User: The target is a bacterial alpha/beta fold hydrolase, possibly a single domain of it: LKGVAVYMYYVYVNDINIAVYDLNPSAKKTVLFIHGWPLGHKIFEYQTNILPKLGYRTVSIDLRGFGKSDATSGGYTYSQLADDIYKVVHAIGLKDFTLVGFSMGGAIVLKYMSLFNGYGVSKLVLAAAAA

The starting minibinder is: MKYRADIVEVDGRLVALVPDERVPDSEVRELVKSLRERGYKVRAPTDEELEELRKLLGMSLEDFVINNPALRRSN

Every structure and binding effect discussed here is predicted by computation, not measured.

Round 1 makes the binder mutations R13→Q and D20→M. R13 lies against target M113 and G118 and hydrogen-bonds to the backbone of N117, G118 and V121, while D20 rests on target A128. Is there any binding benefit?

Expert: None. The pair is a large predicted liability, and no reliable bound arrangement emerges. Glutamine lacks arginine's reach and charge, which may matter for those backbone bonds, but the two mutations can't be separated.

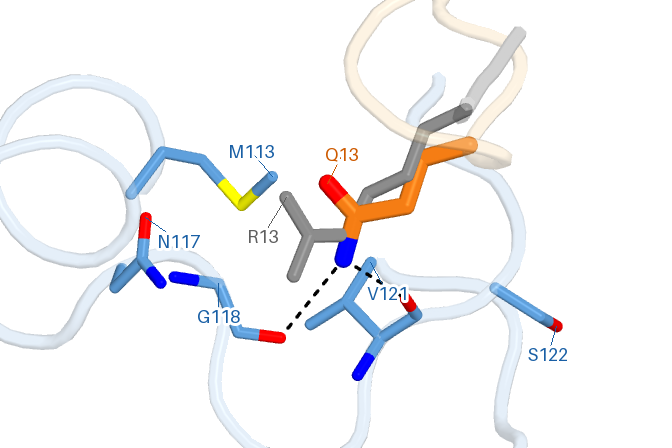
R13→Q near target M113, N117, G118, V121 and S122, with the old side chain gray, the new one orange and target residues blue. Here and below, any dashes link polar atoms that lie close in one sampled model; a bond that most other predictions lack is treated as absent in the text.

User: Round 2 tries K55→L in the binder's second helix, where lysine touches target L54. Does that make a better or a worse binder?

Expert: A better one, as modelled. Leucine keeps the L54 contact, and a fully nonpolar side chain probably suits that greasy neighbor better than a charged one. This becomes the parent, the design that further mutations build on.

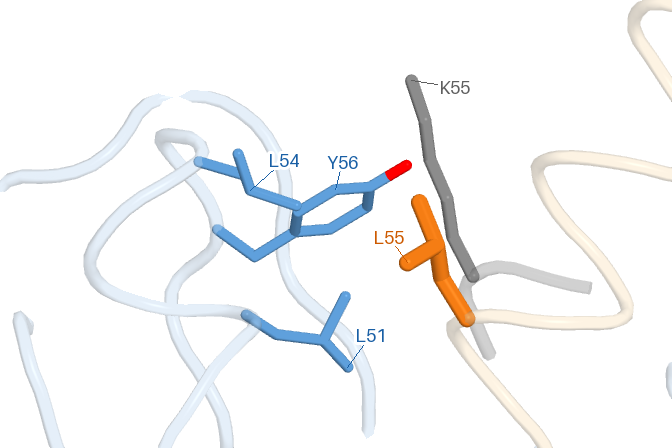
K55→L with target L51, L54 and Y56.

User: Round 3 is R38→K, in the first helix and without lasting target contact. Is this a stronger or a weaker candidate?

Expert: Neither; it is predicted to be about equivalent. Lysine also stays off the target and preserves the charge. Binder R13 picks up a contact with target V121, but the parent stays.

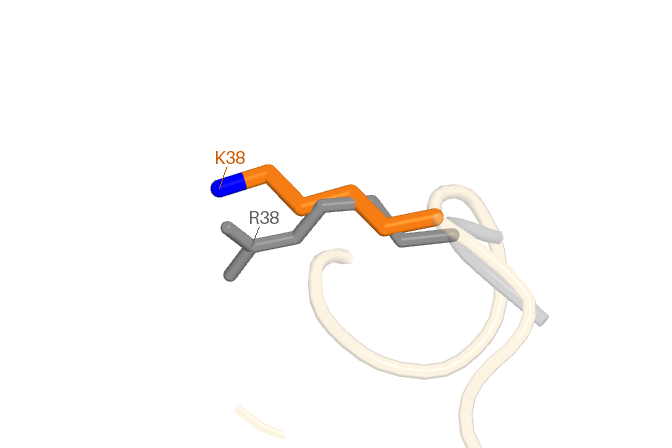
R38→K, with no target residue close enough to draw.

User: Round 4 tries R13→W. The arginine touches target M113, G118 and S122, and bonds to the backbone of N117, G118 and V121. Does binding gain anything?

Expert: No, it is predicted to suffer. Tryptophan still lies along this loop, but only the hydrogen bond to target V121 survives. Bulk apparently cannot replace arginine's fan of hydrogen-bond donors, so R13 stays.

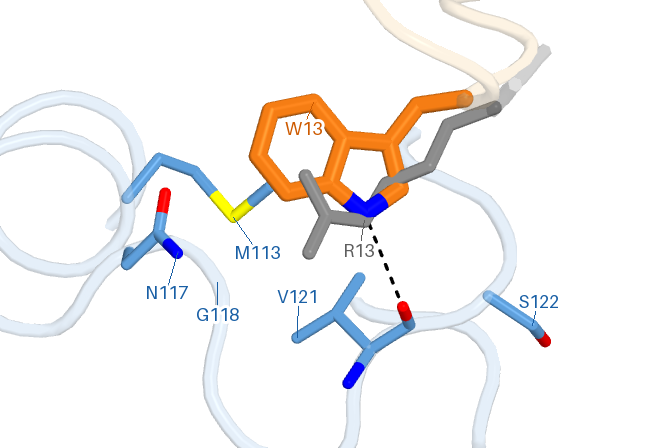
R13→W with target M113, N117, G118, V121 and S122.

User: Round 5 combines L14→E and L56→Y. Binder L14 pairs backbone to backbone with target L124, and L56 touches target V31 and makes a backbone hydrogen bond to Q47. Better or worse?

Expert: Far worse in the prediction, with no trustworthy complex, so both are dropped. Tyrosine may crowd the space that leucine fills, or glutamate may unsettle the pairing strand. Either could be responsible.

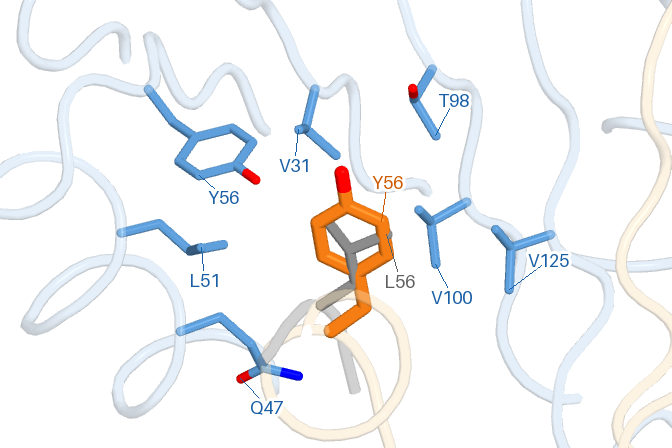
L56→Y with target V31, Q47, L51, Y56, T98, V100 and V125.

User: Round 6 brings L17→I, E27→R and M59→L. Of these, only L17 has a steady target partner, L126. Would the variant be stronger or weaker?

Expert: Stronger, the modelling suggests, and all three enter the parent. I17 only grazes target L126, R27 brushes target A130, and L59 has no regular partner. These contacts don't explain the gain. Isoleucine's preference for strands might help, but no mutation can be credited alone.

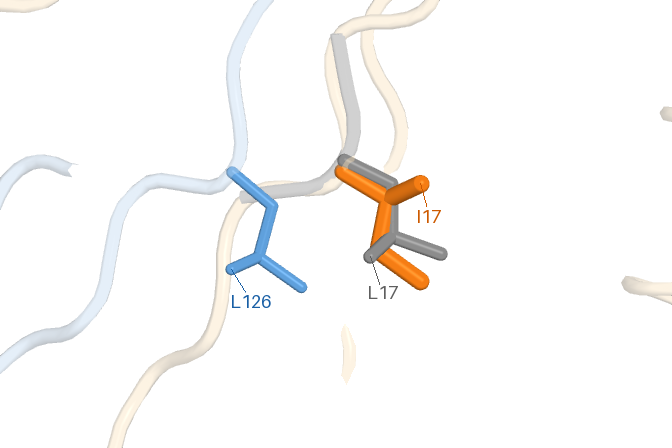
L17→I with target L126.

User: Round 7 pairs V15→A with E52→Q. Binder V15 sits against target L124, while E52 hydrogen-bonds to target Y56 and forms a salt bridge with K123. Any benefit to binding?

Expert: None; the computed loss is large, and the parent is kept. A15 still touches L124 and Q52 still bonds to Y56, but the salt bridge is gone. Alanine also offers less nonpolar surface and favors strands less than valine, so the lost charge need not be the cause.

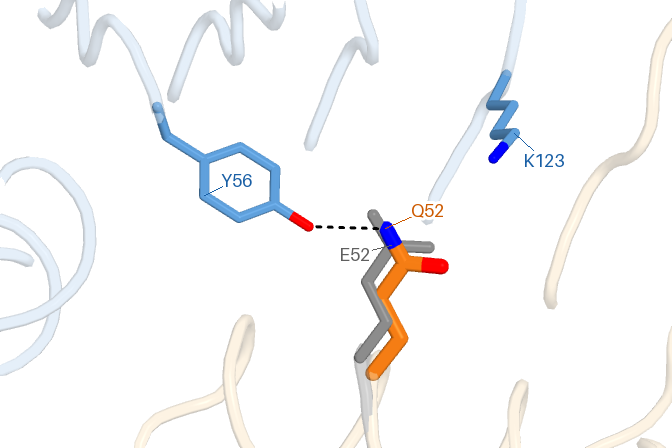
E52→Q with target Y56 and K123.

User: Round 8 is L57→V. This leucine contacts target V125 and A127 and has a backbone hydrogen bond to Q47. Does the binder get better or worse?

Expert: Worse, by prediction. Valine retains only the A127 contact, probably because it is shorter and less comfortable in a helix. Elsewhere, binder V18 and D20 gain backbone bonds with target A129, and binder F64 meets target F102, but these don't compensate. L57 stays.

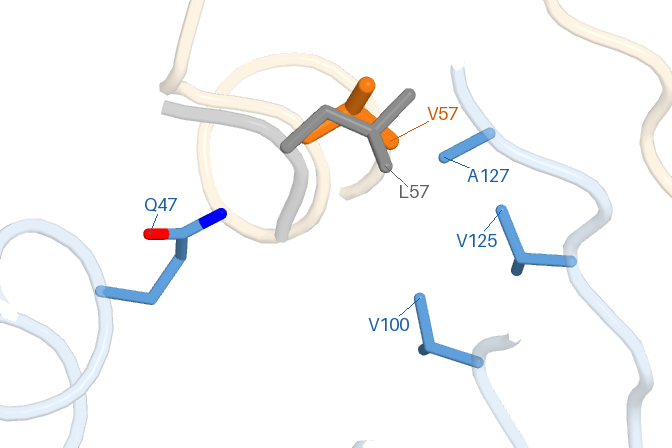
L57→V with target Q47, V100, V125 and A127.

User: Round 9 makes D20→Q and R22→M in a binder loop. D20 leans on target A128, and R22 has no stable partner. Is that a stronger or a weaker candidate?

Expert: It is predicted to be much weaker and is set aside. Yet Q20 touches target A128 and A129 and hydrogen-bonds to the backbone of both, while M22 stays clear. The contacts don't account for the loss, though removing two charged residues might disturb the loop itself.

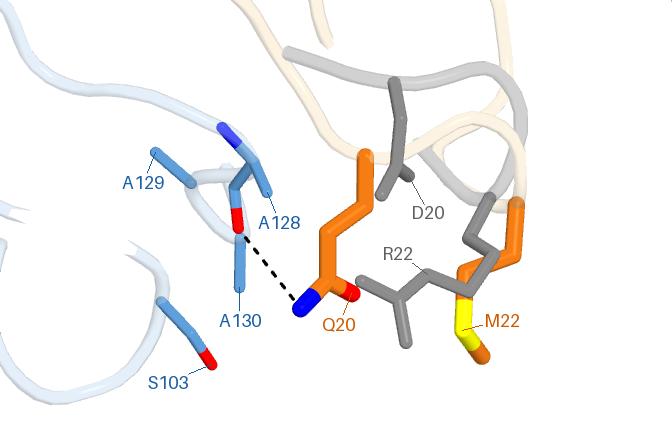
D20→Q and R22→M with target S103, A128, A129 and A130.

User: Round 10 tries L56→I together with L57→V. Both leucines make backbone bonds to target Q47; L56 also touches target V31, and L57 touches V125 and A127. Is there a benefit?

Expert: No, the pair is a predicted liability. I56 keeps its Q47 bond but trades V31 for target V100, and V57 again holds only A127. Binder D20 gains a backbone bond with target A129, and E52 settles against target Y56. Since L57→V already hurts alone, isoleucine evidently fails to rescue it. Both leucines remain.

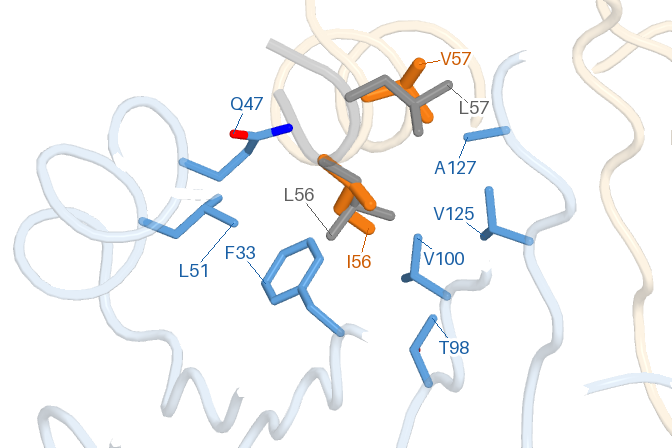
L56→I and L57→V with target F33, Q47, L51, T98, V100, V125 and A127.

User: Round 11 is L53→K, where the leucine rests against target V125. Does it make a better or a worse binder?

Expert: A much worse one in the models, which find no dependable way to dock it. Lysine likely forces a charge into a nonpolar contact between the binder's helix and the target's strand. The parent keeps L53.

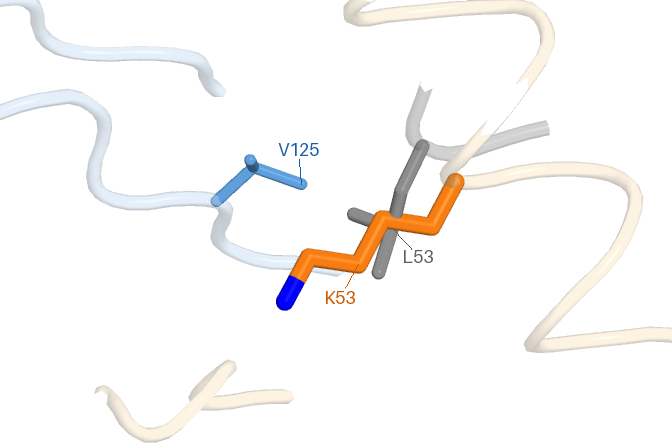
L53→K with target V125.

User: Round 12 combines V23→E, E52→N and L53→I. V23 skims target A129, E52 engages target Y56 and K123, and L53 meets target V125. Stronger or weaker?

Expert: Weaker, as computed, so none is kept. E23 lightly brushes target A128 through A130, N52 loses the salt bridge and only grazes Y56, and I53 loses steady contact with V125. The loosened helix contacts are a plausible cause, though nothing here isolates them.

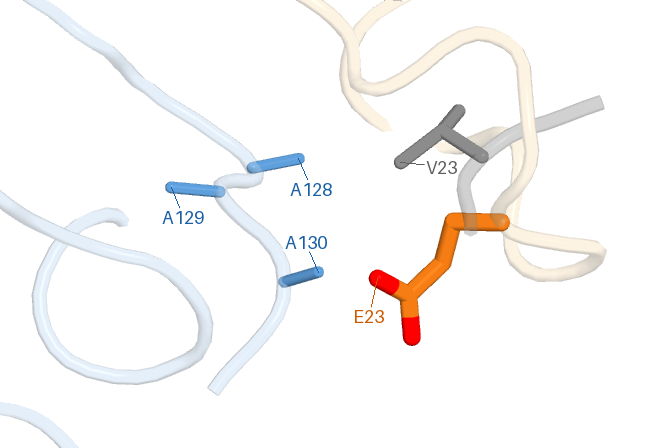
V23→E with target A128, A129 and A130, the old binder overlaid on the new pose.

User: Round 13 tries V18→R and P19→H. The backbone of binder V18 pairs with target L126 and A128, and P19 lightly touches A128. Does binding benefit?

Expert: No, the predicted cost is large, and both are discarded. R18 keeps the L126 pairing but loses A128, and H19 has no persistent contact. The end of the strand seems to peel away, suggesting that side chains can matter even where the backbone makes the bonds.

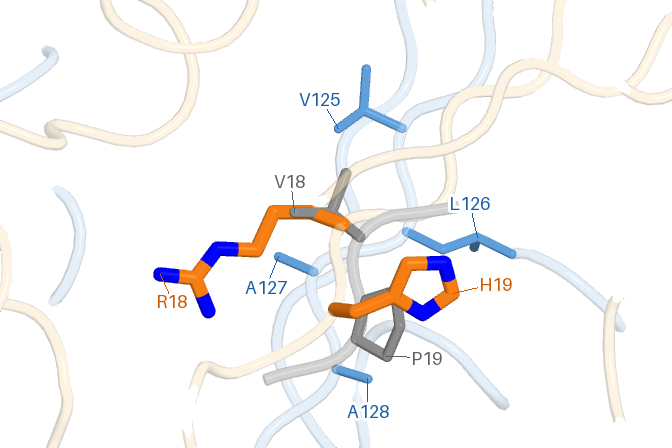
V18→R and P19→H with target V125, L126, A127 and A128.

User: Round 14 revisits R13→W, now with A16→S. R13 grips the target loop from N117 to S122, while A16 pairs with the backbone of target L124 and L126 and touches V125. Better or worse?

Expert: Far worse, the prediction says, so the parent stands. W13 again loses the hydrogen bonds to target N117 and G118, while S16 keeps alanine's contacts. A hydroxyl beside nonpolar V125 may deepen the loss, but tryptophan alone was tested on an earlier parent, so serine's share is uncertain.

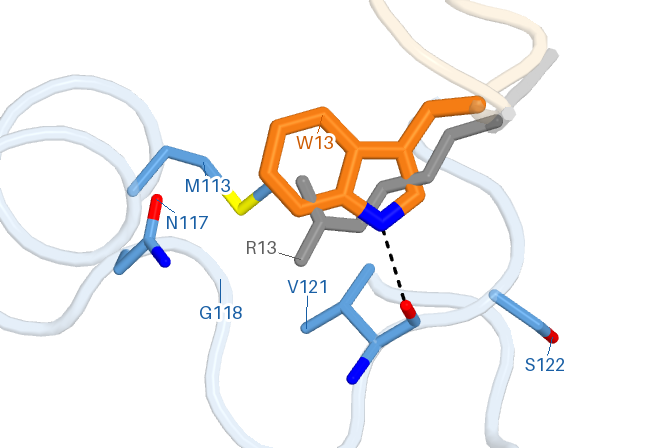
R13→W with target M113, N117, G118, V121 and S122.

User: Round 15 makes Y3→W, E52→Q and L55→F. Y3 has no regular target contact, E52 bonds to target Y56 and K123, and L55 touches target L54. Is the variant stronger or weaker?

Expert: Much weaker in the modelling, with no credible bound structure, and it is dropped. Phenylalanine may be too bulky beside L54. E52→Q appears in a second large loss, but again alongside other mutations, so the blame can't be assigned.

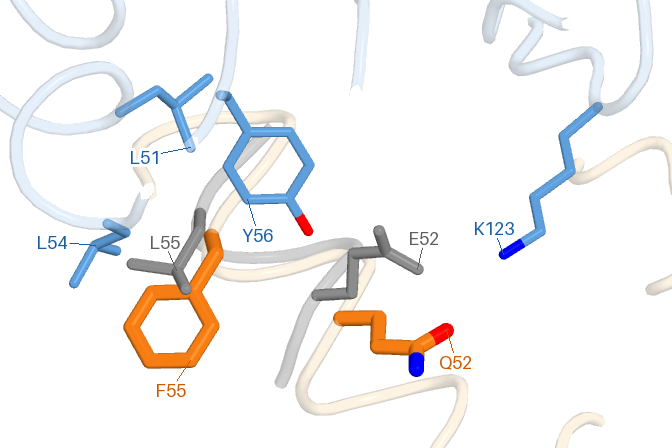
L55→F and E52→Q with target L51, L54, Y56 and K123.

User: Round 16 brings D6→V, in the first strand, and N67→D, in a loop. Neither residue steadily touches the target in the parent. Any binding benefit?

Expert: Yes, a predicted benefit, and both join the parent. Neither new residue holds onto the target. Binder D20 gains a backbone bond with target A129, but that also appears in losing variants. Valine may steady the binder's own sheet, although its effect isn't separated from that of D67.

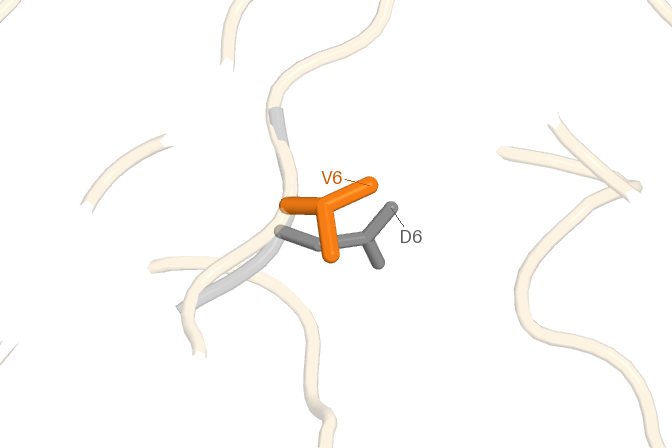
D6→V, with no target residue near enough to show.

User: Round 17 is E52→W, replacing the glutamate that bonds to target Y56 and forms a salt bridge with K123. Does that give a better or a worse binder?

Expert: Neither; predicted binding stays comparable, and the parent keeps E52. Tryptophan gives up both polar links and lies against target T98, K123 and V125. Its broad ring probably makes up the difference, so the salt bridge looks replaceable.

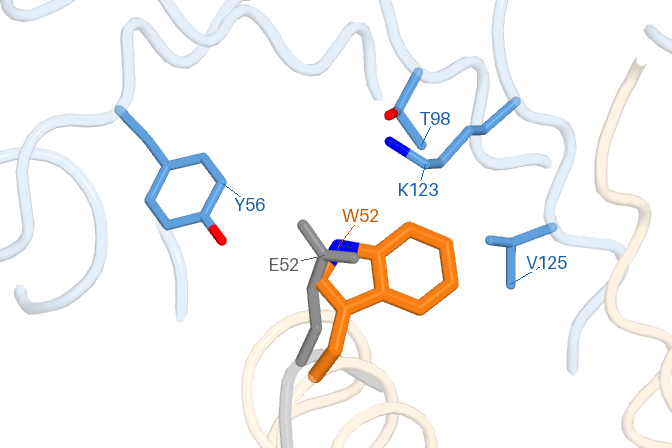
E52→W with target Y56, T98, K123 and V125.

User: Round 18 tries N68→H, at a loop position with no consistent target contact. Would it be a stronger or a weaker candidate?

Expert: It is predicted to be roughly equivalent and isn't adopted. Histidine also stays off the target. Binder R13 loses its nonpolar contact with target V121, apparently at little cost.

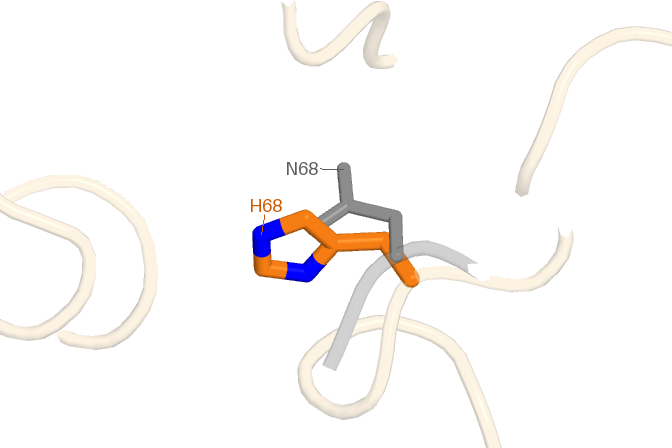
N68→H, with no target residue within drawing range.

User: Which design is best overall, and what does this target want from a binder?

Expert: The best is the round 16 design, carrying D6→V, L17→I, E27→R, K55→L, M59→L and N67→D. It is predicted to bind far better than the start, with a confidently modelled interface.

Its sequence is: MKYRAVIVEVDGRLVAIVPDERVPDSRVRELVKSLRERGYKVRAPTDEELEELRLLLGLSLEDFVIDNPALRRSN

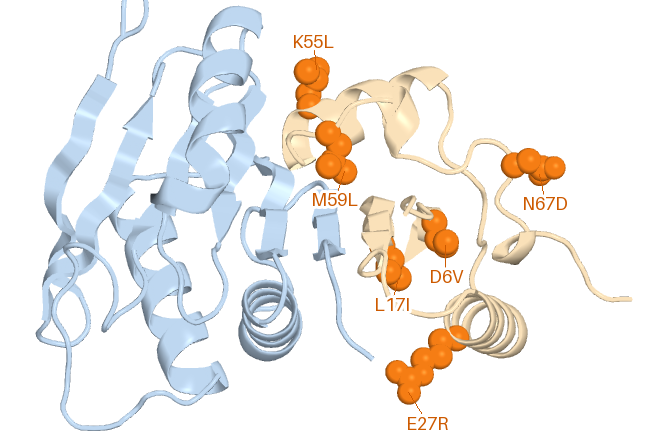
The final complex, with the target pale blue, the binder pale orange and side chains that differ from the start as orange spheres.

The predictions favor a binder strand that extends the target's sheet. The backbones of binder L14, A16 and V18 pair with target L124, L126 and A128, and D20 continues to A129. Small or medium nonpolar side chains suit this strand, with V15 against target L124 and A16 against V125. At its start, arginine is favored at binder position 13, where it can hydrogen-bond to the backbone of target N117, G118 and V121.

They also favor leucines on the second helix: binder L53 against target V125, L55 against L54, L56 against V31, and L57 against F102 and A127. Position 52 accepts either glutamate, bonding to target Y56 and K123, or tryptophan, covering the nearby surface.

The clearest things to avoid are tryptophan at binder position 13, lysine at 53 or 55, and valine at 57. Polar replacements along the pairing strand, larger aromatics at 55 or 56, and glutamine or asparagine at 52 also fare poorly in the predictions, but only in combinations, so those warnings are less certain.